The surface this minibinder covers on its target, an alpha/beta hydrolase family protein from Nonomuraea fuscirosea, includes an exposed N-terminal strand, the loops around it, and a hydrophobic patch among helices with arginines at its rim. The binder pairs one of its own strands with the target's and lays a helix across the patch.

Target sequence: MRSLTAVSVPHLGAFAEALRTDPVQQEASTYMDVFRQPAPGPENMMLASGPPKLPGVDPAKCAEYFRRLSRPGALTGVLNWYRANDFEGYEQRVAVPTLFIASTKDPMVAPSGVRATKNRVTGPYRLENLDGLGHFIPEEAPDLTSRLLLRHLASVPS

Starting binder: SKIRMAVPFVNEDKELLYAAKEGDKVVTYRPDGEKVATDDDDDDLFAFAALTGNYLVAVDDDD

This is the structural model for those sequences.
């Protein structure tokens, strides 16, 4: 991996710090408490809710992803992967050239986690904090996201 | 260069890692860019990441 582009979600260590210390992030992340509950409660609730409606995301794609996750054991497998992620002990810093594309209106990500991400990168770092977008940045602004990504890739030494 | 969808995760040893989709394989990277594993298909992980917006874009190197 020669470079990293993070979209929407901060470095997991910066996110974990915000989750511990920032009431804005704590409120935005209450859904994660549900994911950490034992199987099959969260799985049953997500399946009963049906395909989510996500701003900027093609409903046909949402339905396709939901159908895949509706197969026996699929949600449990994925949620077990996230259940192992307790957001503690994330001290490793990113050493490759890194672009972070964030949104100022992202309801899932507090500004403190966005600002703290620079402290978790030791390589070349750039933040593009986009005004007025939500959480699903590549879907909401595909052309801008592609331009920022391609510019970042062109700046990475071979 | 190849562009790949990736998902950050933490293993049992509390190491931050990045799982990148590479065709029908998943390649795991350290934050320093070192490739540390290659596993078979994990399409369920990437479907869930897409529905939650919890994903990254990683660039594969050719070395």
């Amino acid at each position: 991996m020669r470079s990293l582009t993070a979209v929407s979600v901060p470095h997991l260590g910066a996110f974990a710090e915000a989750l511990r210390t920032d009431p804005v992030q704590q409120e935005a992340s209450t859904y994660m408490d549900v994911f950490r509950q034992p199987a099959p409660g969260p799985e049953n609730m997500m399946l009963a809710s049906g395909p989510p409606k996500l701003p900027g995301v093609d409903p046909a794609k949402c339905a396709e992803y939901f159908r895949r996750l509706s197969r026996p054991g699929a949600l449990t497998g994925v949620l077990n992967w996230y259940r192992a992620n307790d957001f503690e002990g994330y001290e490793q810093r990113v050493a490759v050239p890194t672009l972070f594309i964030a949104s100022t209106k992202d309801p899932m990500v507090a500004p403190s986690g966005v600002r703290a991400t620079k402290n978790r990168v030791t390589g070349p770092y750039r933040l593009e904090n986009l005004d007025g977008l939500g959480h699903f940045i590549p879907e909401e602004a595909p052309d801008l996201t592609s331009r920022l990504l391609l510019r970042h890739l062109a700046s990475v030494p071979s | 260069s190849k562009i790949r969808m990736a998902v950050p995760f933490v293993n049992e040893d509390k190491e931050l890692l990045y799982a990148a989709k590479e065709g029908d394989k998943v390649v795991t990277y350290r934050p320093d860019g070192e490739k540390v594993a290659t596993d078979d298909d994990d399409d369920d992980l990437f479907a869930f990441a897409a529905l939650t917006g919890n994903y990254l874009v990683a660039v594969d190197d050719d070395d």

All structures and effects described here come from a computational model, so they are plausible predictions that no measurement has confirmed. Each design is made from, and compared with, the best one so far, called the incumbent.

## Design 1: V10L and Y18F

With V10L in the binder's first strand and Y18F in its second, predicted affinity falls. Leucine keeps valine's contact with target Y90, while phenylalanine, lacking tyrosine's hydroxyl, adds target M1 and V94 to the existing contact with L4. Elsewhere, binder G53 loses its backbone hydrogen bond to target H135, which may offset the added packing. Neither substitution is kept.

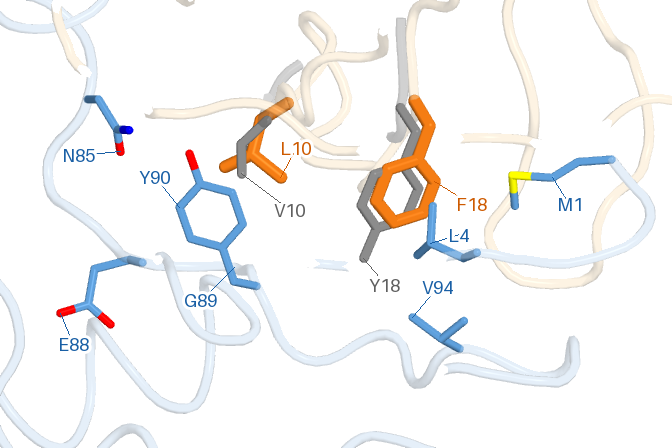
V10L and Y18F near target M1, L4, Y90 and V94, with old side chains gray, new ones orange and target residues blue. Each close-up shows one of several predicted models, with close polar atoms joined by dashes; the text counts only contacts that most of the models share.

## Design 2: G33P

The loop substitution G33P decreases predicted affinity sharply and is dropped. Glycine makes a backbone hydrogen bond with target M1, whereas with proline the binder cannot be placed reliably. Proline lacks an amide hydrogen and restricts backbone angles, so it probably disrupts this loop.

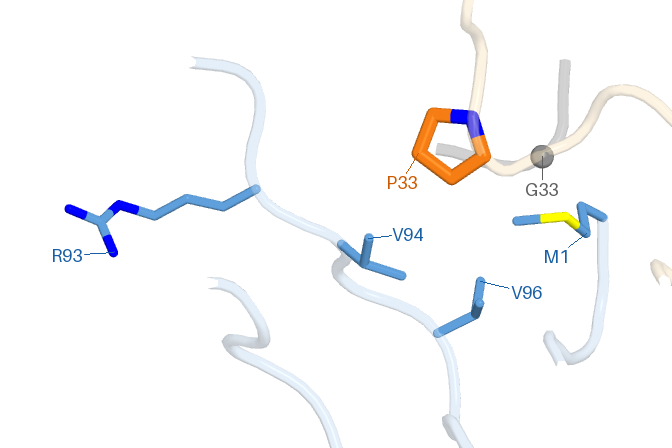
G33P beside target M1, R93, V94 and V96.

## Design 3: L56Y

Predicted affinity rises with L56Y, in the binder's fifth strand. Leucine rests against target L4 and A6. Tyrosine keeps these contacts, extends to T5 and A6's downstream neighbor V9, and hydrogen-bonds to the target backbone at V9, P10 and H11. The gain likely comes from a ring that covers the strand while carrying a hydroxyl to the loop beyond. This design becomes the incumbent.

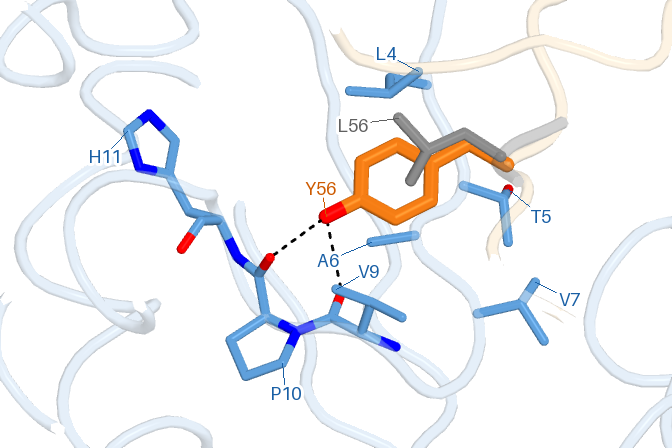
L56Y along target L4, T5, A6, V9, P10 and H11.

## Design 4: A47L and F48E

Combining A47L and F48E in the binder's helix leaves predicted affinity about level. Glutamate gives up phenylalanine's contacts with target F35, L69, L75 and L79, but hydrogen-bonds to Y82. Leucine reaches farther than alanine, adding target V78. These gains may compensate for placing a charge in a hydrophobic patch. The incumbent stays.

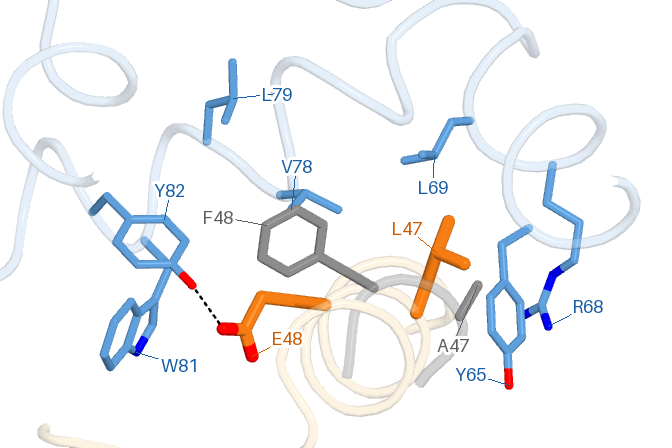
A47L and F48E facing target Y65, L69, V78 and Y82.

## Design 5: Y55F

Y55F, in the loop after the helix, is expected to make little difference and is not kept. Removing the hydroxyl costs a hydrogen bond to target E139, while the ring still meets P138. That bond apparently contributes little, perhaps because water can replace it.

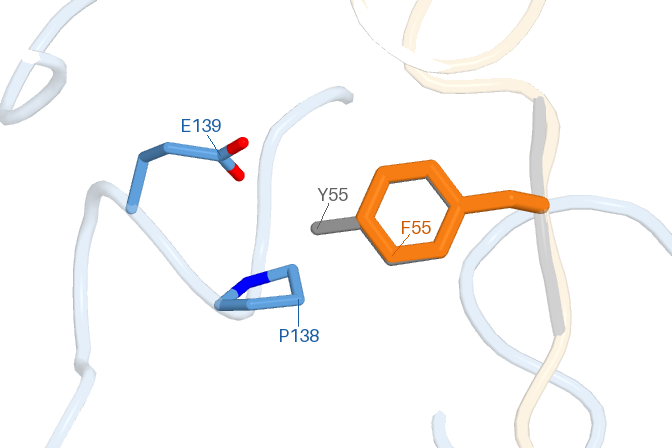
Y55F next to target P138 and E139.

## Design 6: F48H and D61L

F48H in the helix, together with D61L near the C terminus, is expected to hurt. The smaller, more polar histidine retains target L69, V78 and Y82 but loses F35, L75 and L79. Leucine trades aspartate's salt bridge to target R2 for contact with M1. Since glutamate at binder position 48 is tolerated alongside A47L, histidine cannot be assumed to cause the decline alone. Both substitutions are discarded.

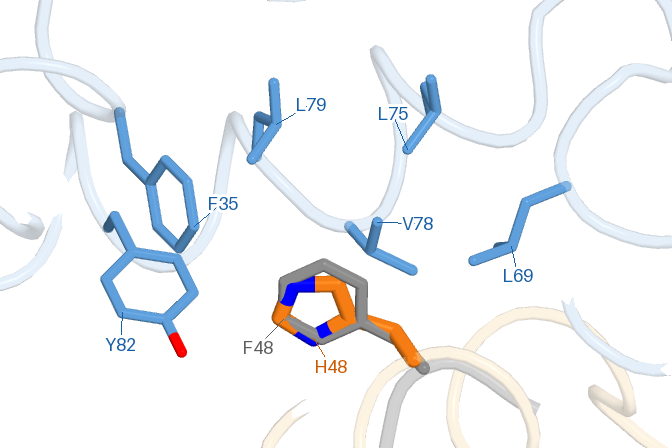
F48H among target F35, L69, L75, V78, L79 and Y82.

## Design 7: L51M

Predicted affinity holds steady with L51M in the helix. Methionine keeps target P52 and Y65 and exchanges C62 for L69. One nonpolar side chain seems to stand in for another, and the incumbent remains.

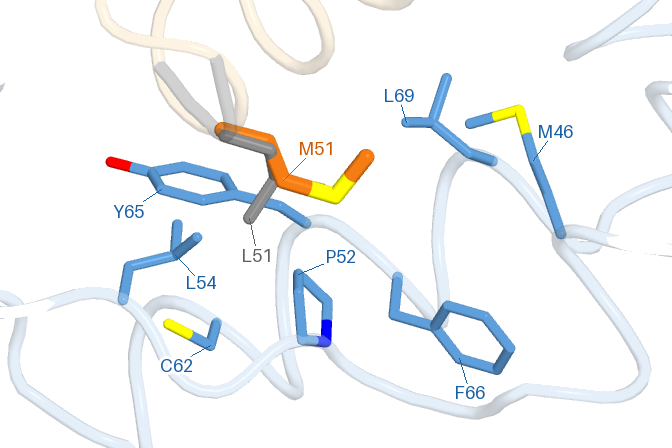
L51M near target P52, C62, Y65 and L69.

## Design 8: V57S

When V57S is made in the fifth strand, predicted affinity decreases. Valine pairs its backbone with target T5 and leans on L149; serine only grazes the target strand, although its neighbors form new backbone bonds. Valine's branched, nonpolar side chain probably supports both strand shape and packing, and it is retained.

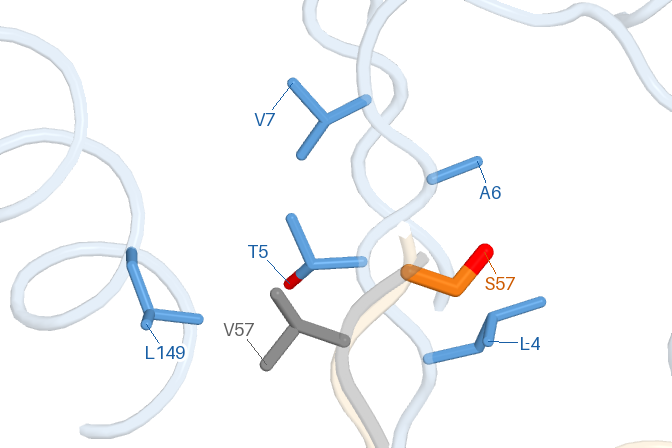
V57S beside target T5, V7 and L149.

## Design 9: D43E and N54R

D43E in the helix and N54R in the following loop together increase predicted affinity. The longer glutamate moves a salt bridge from target R68 to R71. Arginine leaves asparagine's partners, target V9 and H135, to lie against P138 and pair with the negative E139. Binder Y55 also gains contacts with target A6 and V9. Charge pairing or the rearranged loop could explain the gain, and both substitutions enter the incumbent.

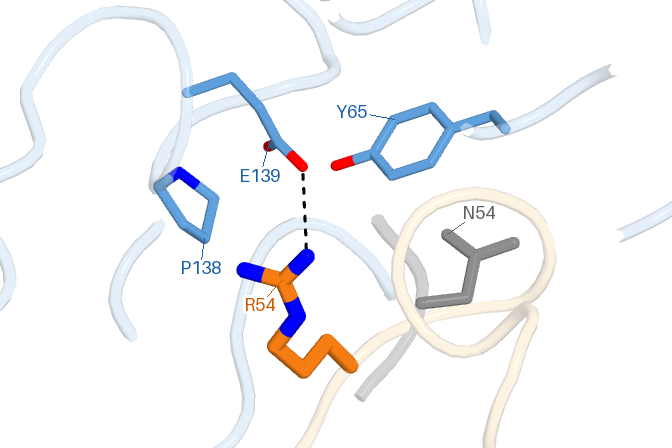
N54R near target Y65, P138 and E139, with the old binder overlaid on the new pose.

## Design 10: I3L and L51F

Predicted affinity falls with I3L in the first strand and L51F in the helix. The new leucine meets target L149 and L153 as isoleucine does. Phenylalanine keeps target L69 and exchanges L54 for P52 and Y65. Binder R54 loses its salt bridge, but the contacts give no clear cause. The pair is set aside.

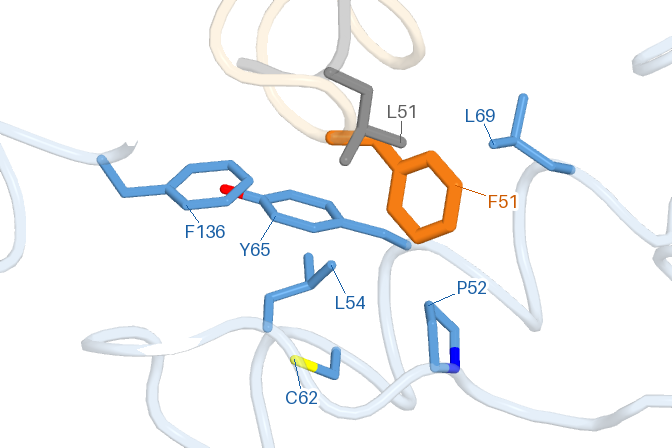
L51F among target P52, L54, Y65 and L69.

## Design 11: A47T and L51F

Pairing L51F with its helix neighbor A47T leaves predicted affinity essentially unchanged. Alanine only brushes target R68, whereas threonine sits against Y65, R68 and L69. Phenylalanine makes the same contacts as in design 10, and the same salt bridge disappears. Either I3L is the liability there or threonine compensates here. Nothing is carried forward.

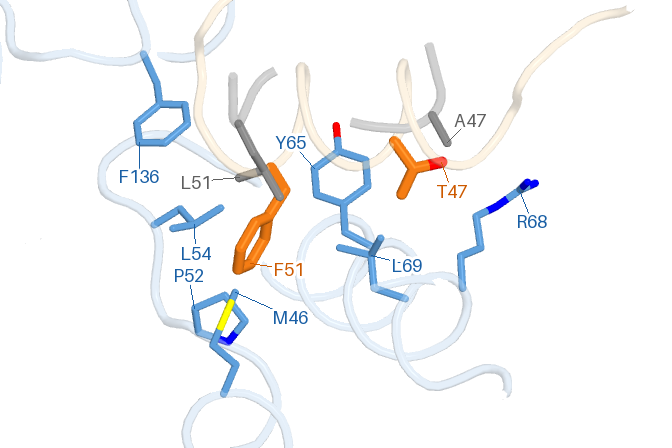
A47T and L51F facing target P52, Y65, R68 and L69.

## Design 12: S1M

At the binder's N terminus, S1M is expected to be neutral and is not adopted. Serine scarcely reaches the target, while methionine lies against its R2, L153 and V156. Holding a mobile chain end in place may cost as much as this packing returns.

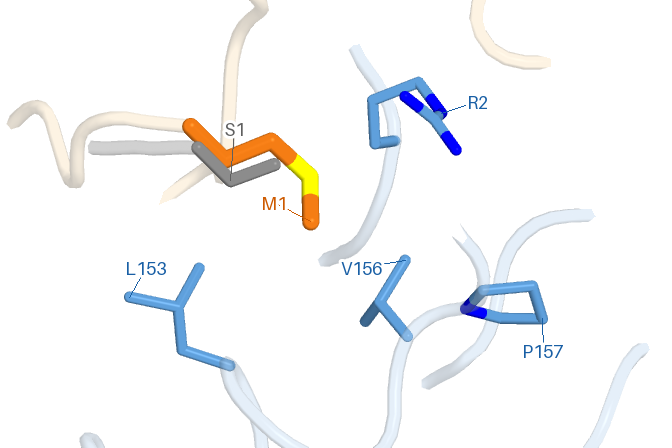
S1M near target R2, L153 and V156.

## Design 13: E43D and V57I

Reverting the helix position with E43D while making V57I in the fifth strand hardly moves predicted affinity. Aspartate shifts the salt bridge from target R71 back to R68. Binder V57 touches target M1 in the incumbent, and isoleucine recovers the earlier contacts with target T5 and L149. Both substitutions conserve side-chain character, which may explain the tolerance. The incumbent stands.

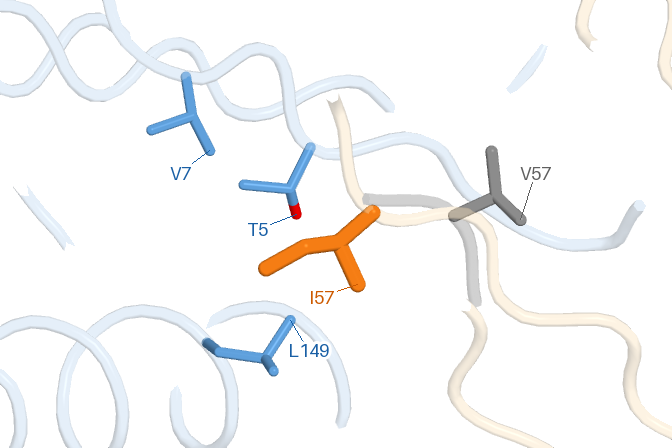
V57I beside target T5, V7 and L149, with the old binder overlaid on the new pose.

## Design 14: L16F and D60I

L16F in the second strand and D60I in the fifth make predicted affinity fall steeply. Phenylalanine preserves leucine's contacts with target H11 and L12 and its backbone bond to Q92. Isoleucine loses aspartate's salt bridge to target R2 and only skims M1. As in design 6, removing an acid near target R2 accompanies a decline, though the bulkier ring could also contribute. Neither is kept.

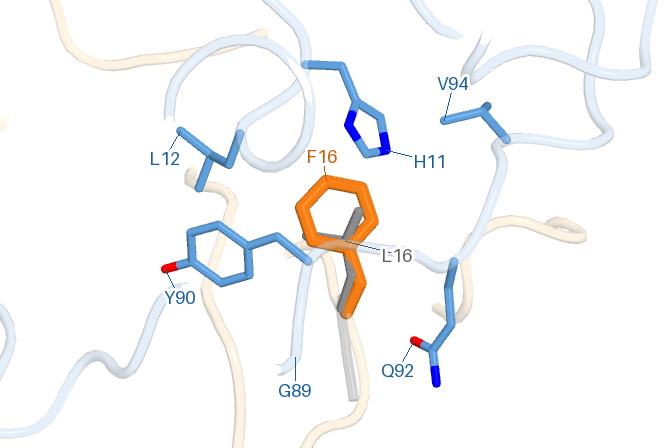
L16F among target H11, L12, Y90 and Q92.

## Design 15: D32S and Y55Q

The loop substitutions D32S and Y55Q are together expected to help. Serine, like aspartate, makes only faint contact with target A95 and V96, and glutamine gives up tyrosine's contacts with target A6, V9 and P10. These local changes do not explain the gain. The binder may settle differently, since its F48 regains target F35 and L75 and its F9 regains target W81. This design becomes the incumbent.

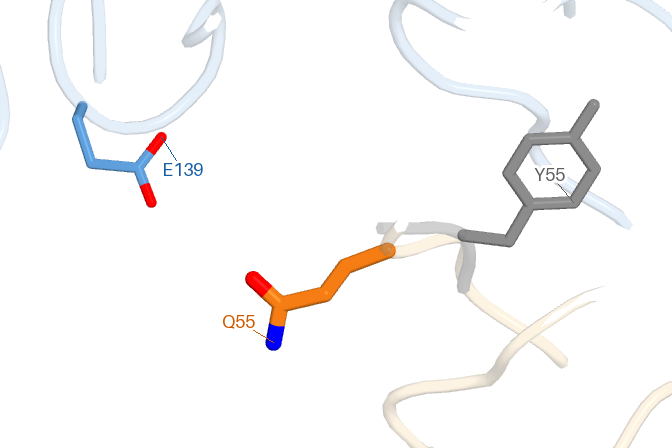
Y55Q near target E139, with the old binder overlaid on the new pose.

## Design 16: A50M

With A50M in the helix, predicted affinity stays much the same. Both side chains touch target Y65, so methionine's extra length seems to find no useful new surface. Alanine remains.

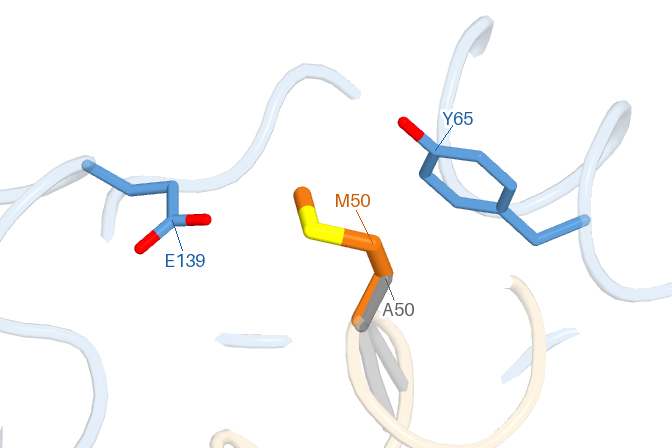
A50M beside target Y65 and E139.

## Design 17: F48Y

F48Y, also in the helix, brings no appreciable change in predicted affinity and is not adopted. Tyrosine loses target F35 and L75 but still covers L69, V78, L79 and Y82, apparently enough of the hydrophobic patch.

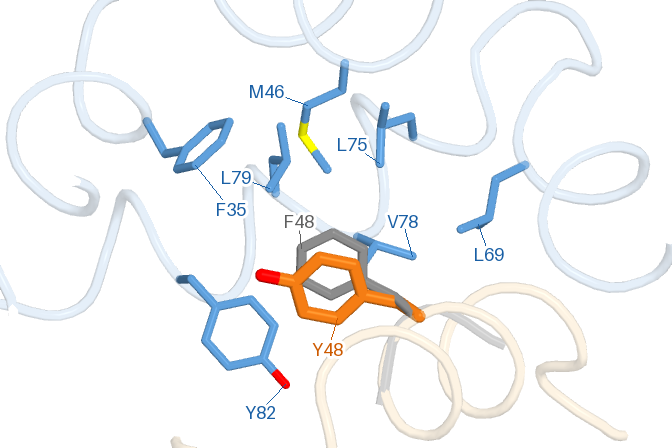
F48Y among target F35, L69, L75, V78, L79 and Y82.

## What the target wants

The best design overall is design 15, which carries D32S, D43E, N54R, Y55Q and L56Y. Its predicted affinity is far above that of the starting binder.

Final binder: SKIRMAVPFVNEDKELLYAAKEGDKVVTYRPSGEKVATDDDDEDLFAFAALTGRQYVAVDDDD

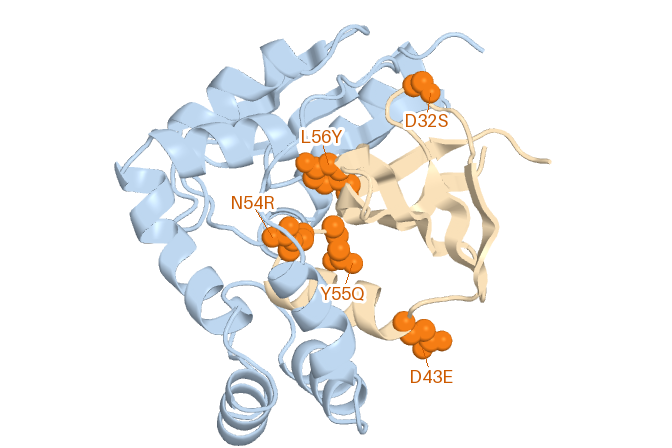
The final complex, with the target pale blue, the binder pale orange and side chains that differ from the start as orange spheres.

The predictions favor a binder strand paired with the target's N-terminal strand. Tyrosine at binder position 56, offering both a ring and a hydroxyl, is the only gain traced to a single substitution. Beside it, position 57 suits a branched hydrophobic residue, valine or isoleucine.

On the binder's helix, the models favor acids at 43 and 44 facing target R68 and R71, with F48 and L51 covering the hydrophobic patch. Extra bulk at binder positions 47, 50 and 51 brings no predicted benefit in the combinations tried. Binder S32, R54 and Q55 are supported only as members of pairs, and R54 ends up hydrogen-bonded to target Y82, so its earlier salt bridge appears dispensable.

The predictions argue against proline at binder position 33 and serine at 57. Less certainly, because the evidence comes from paired substitutions, they favor keeping leucine at 16 and the acids at 60 and 61 near target R2.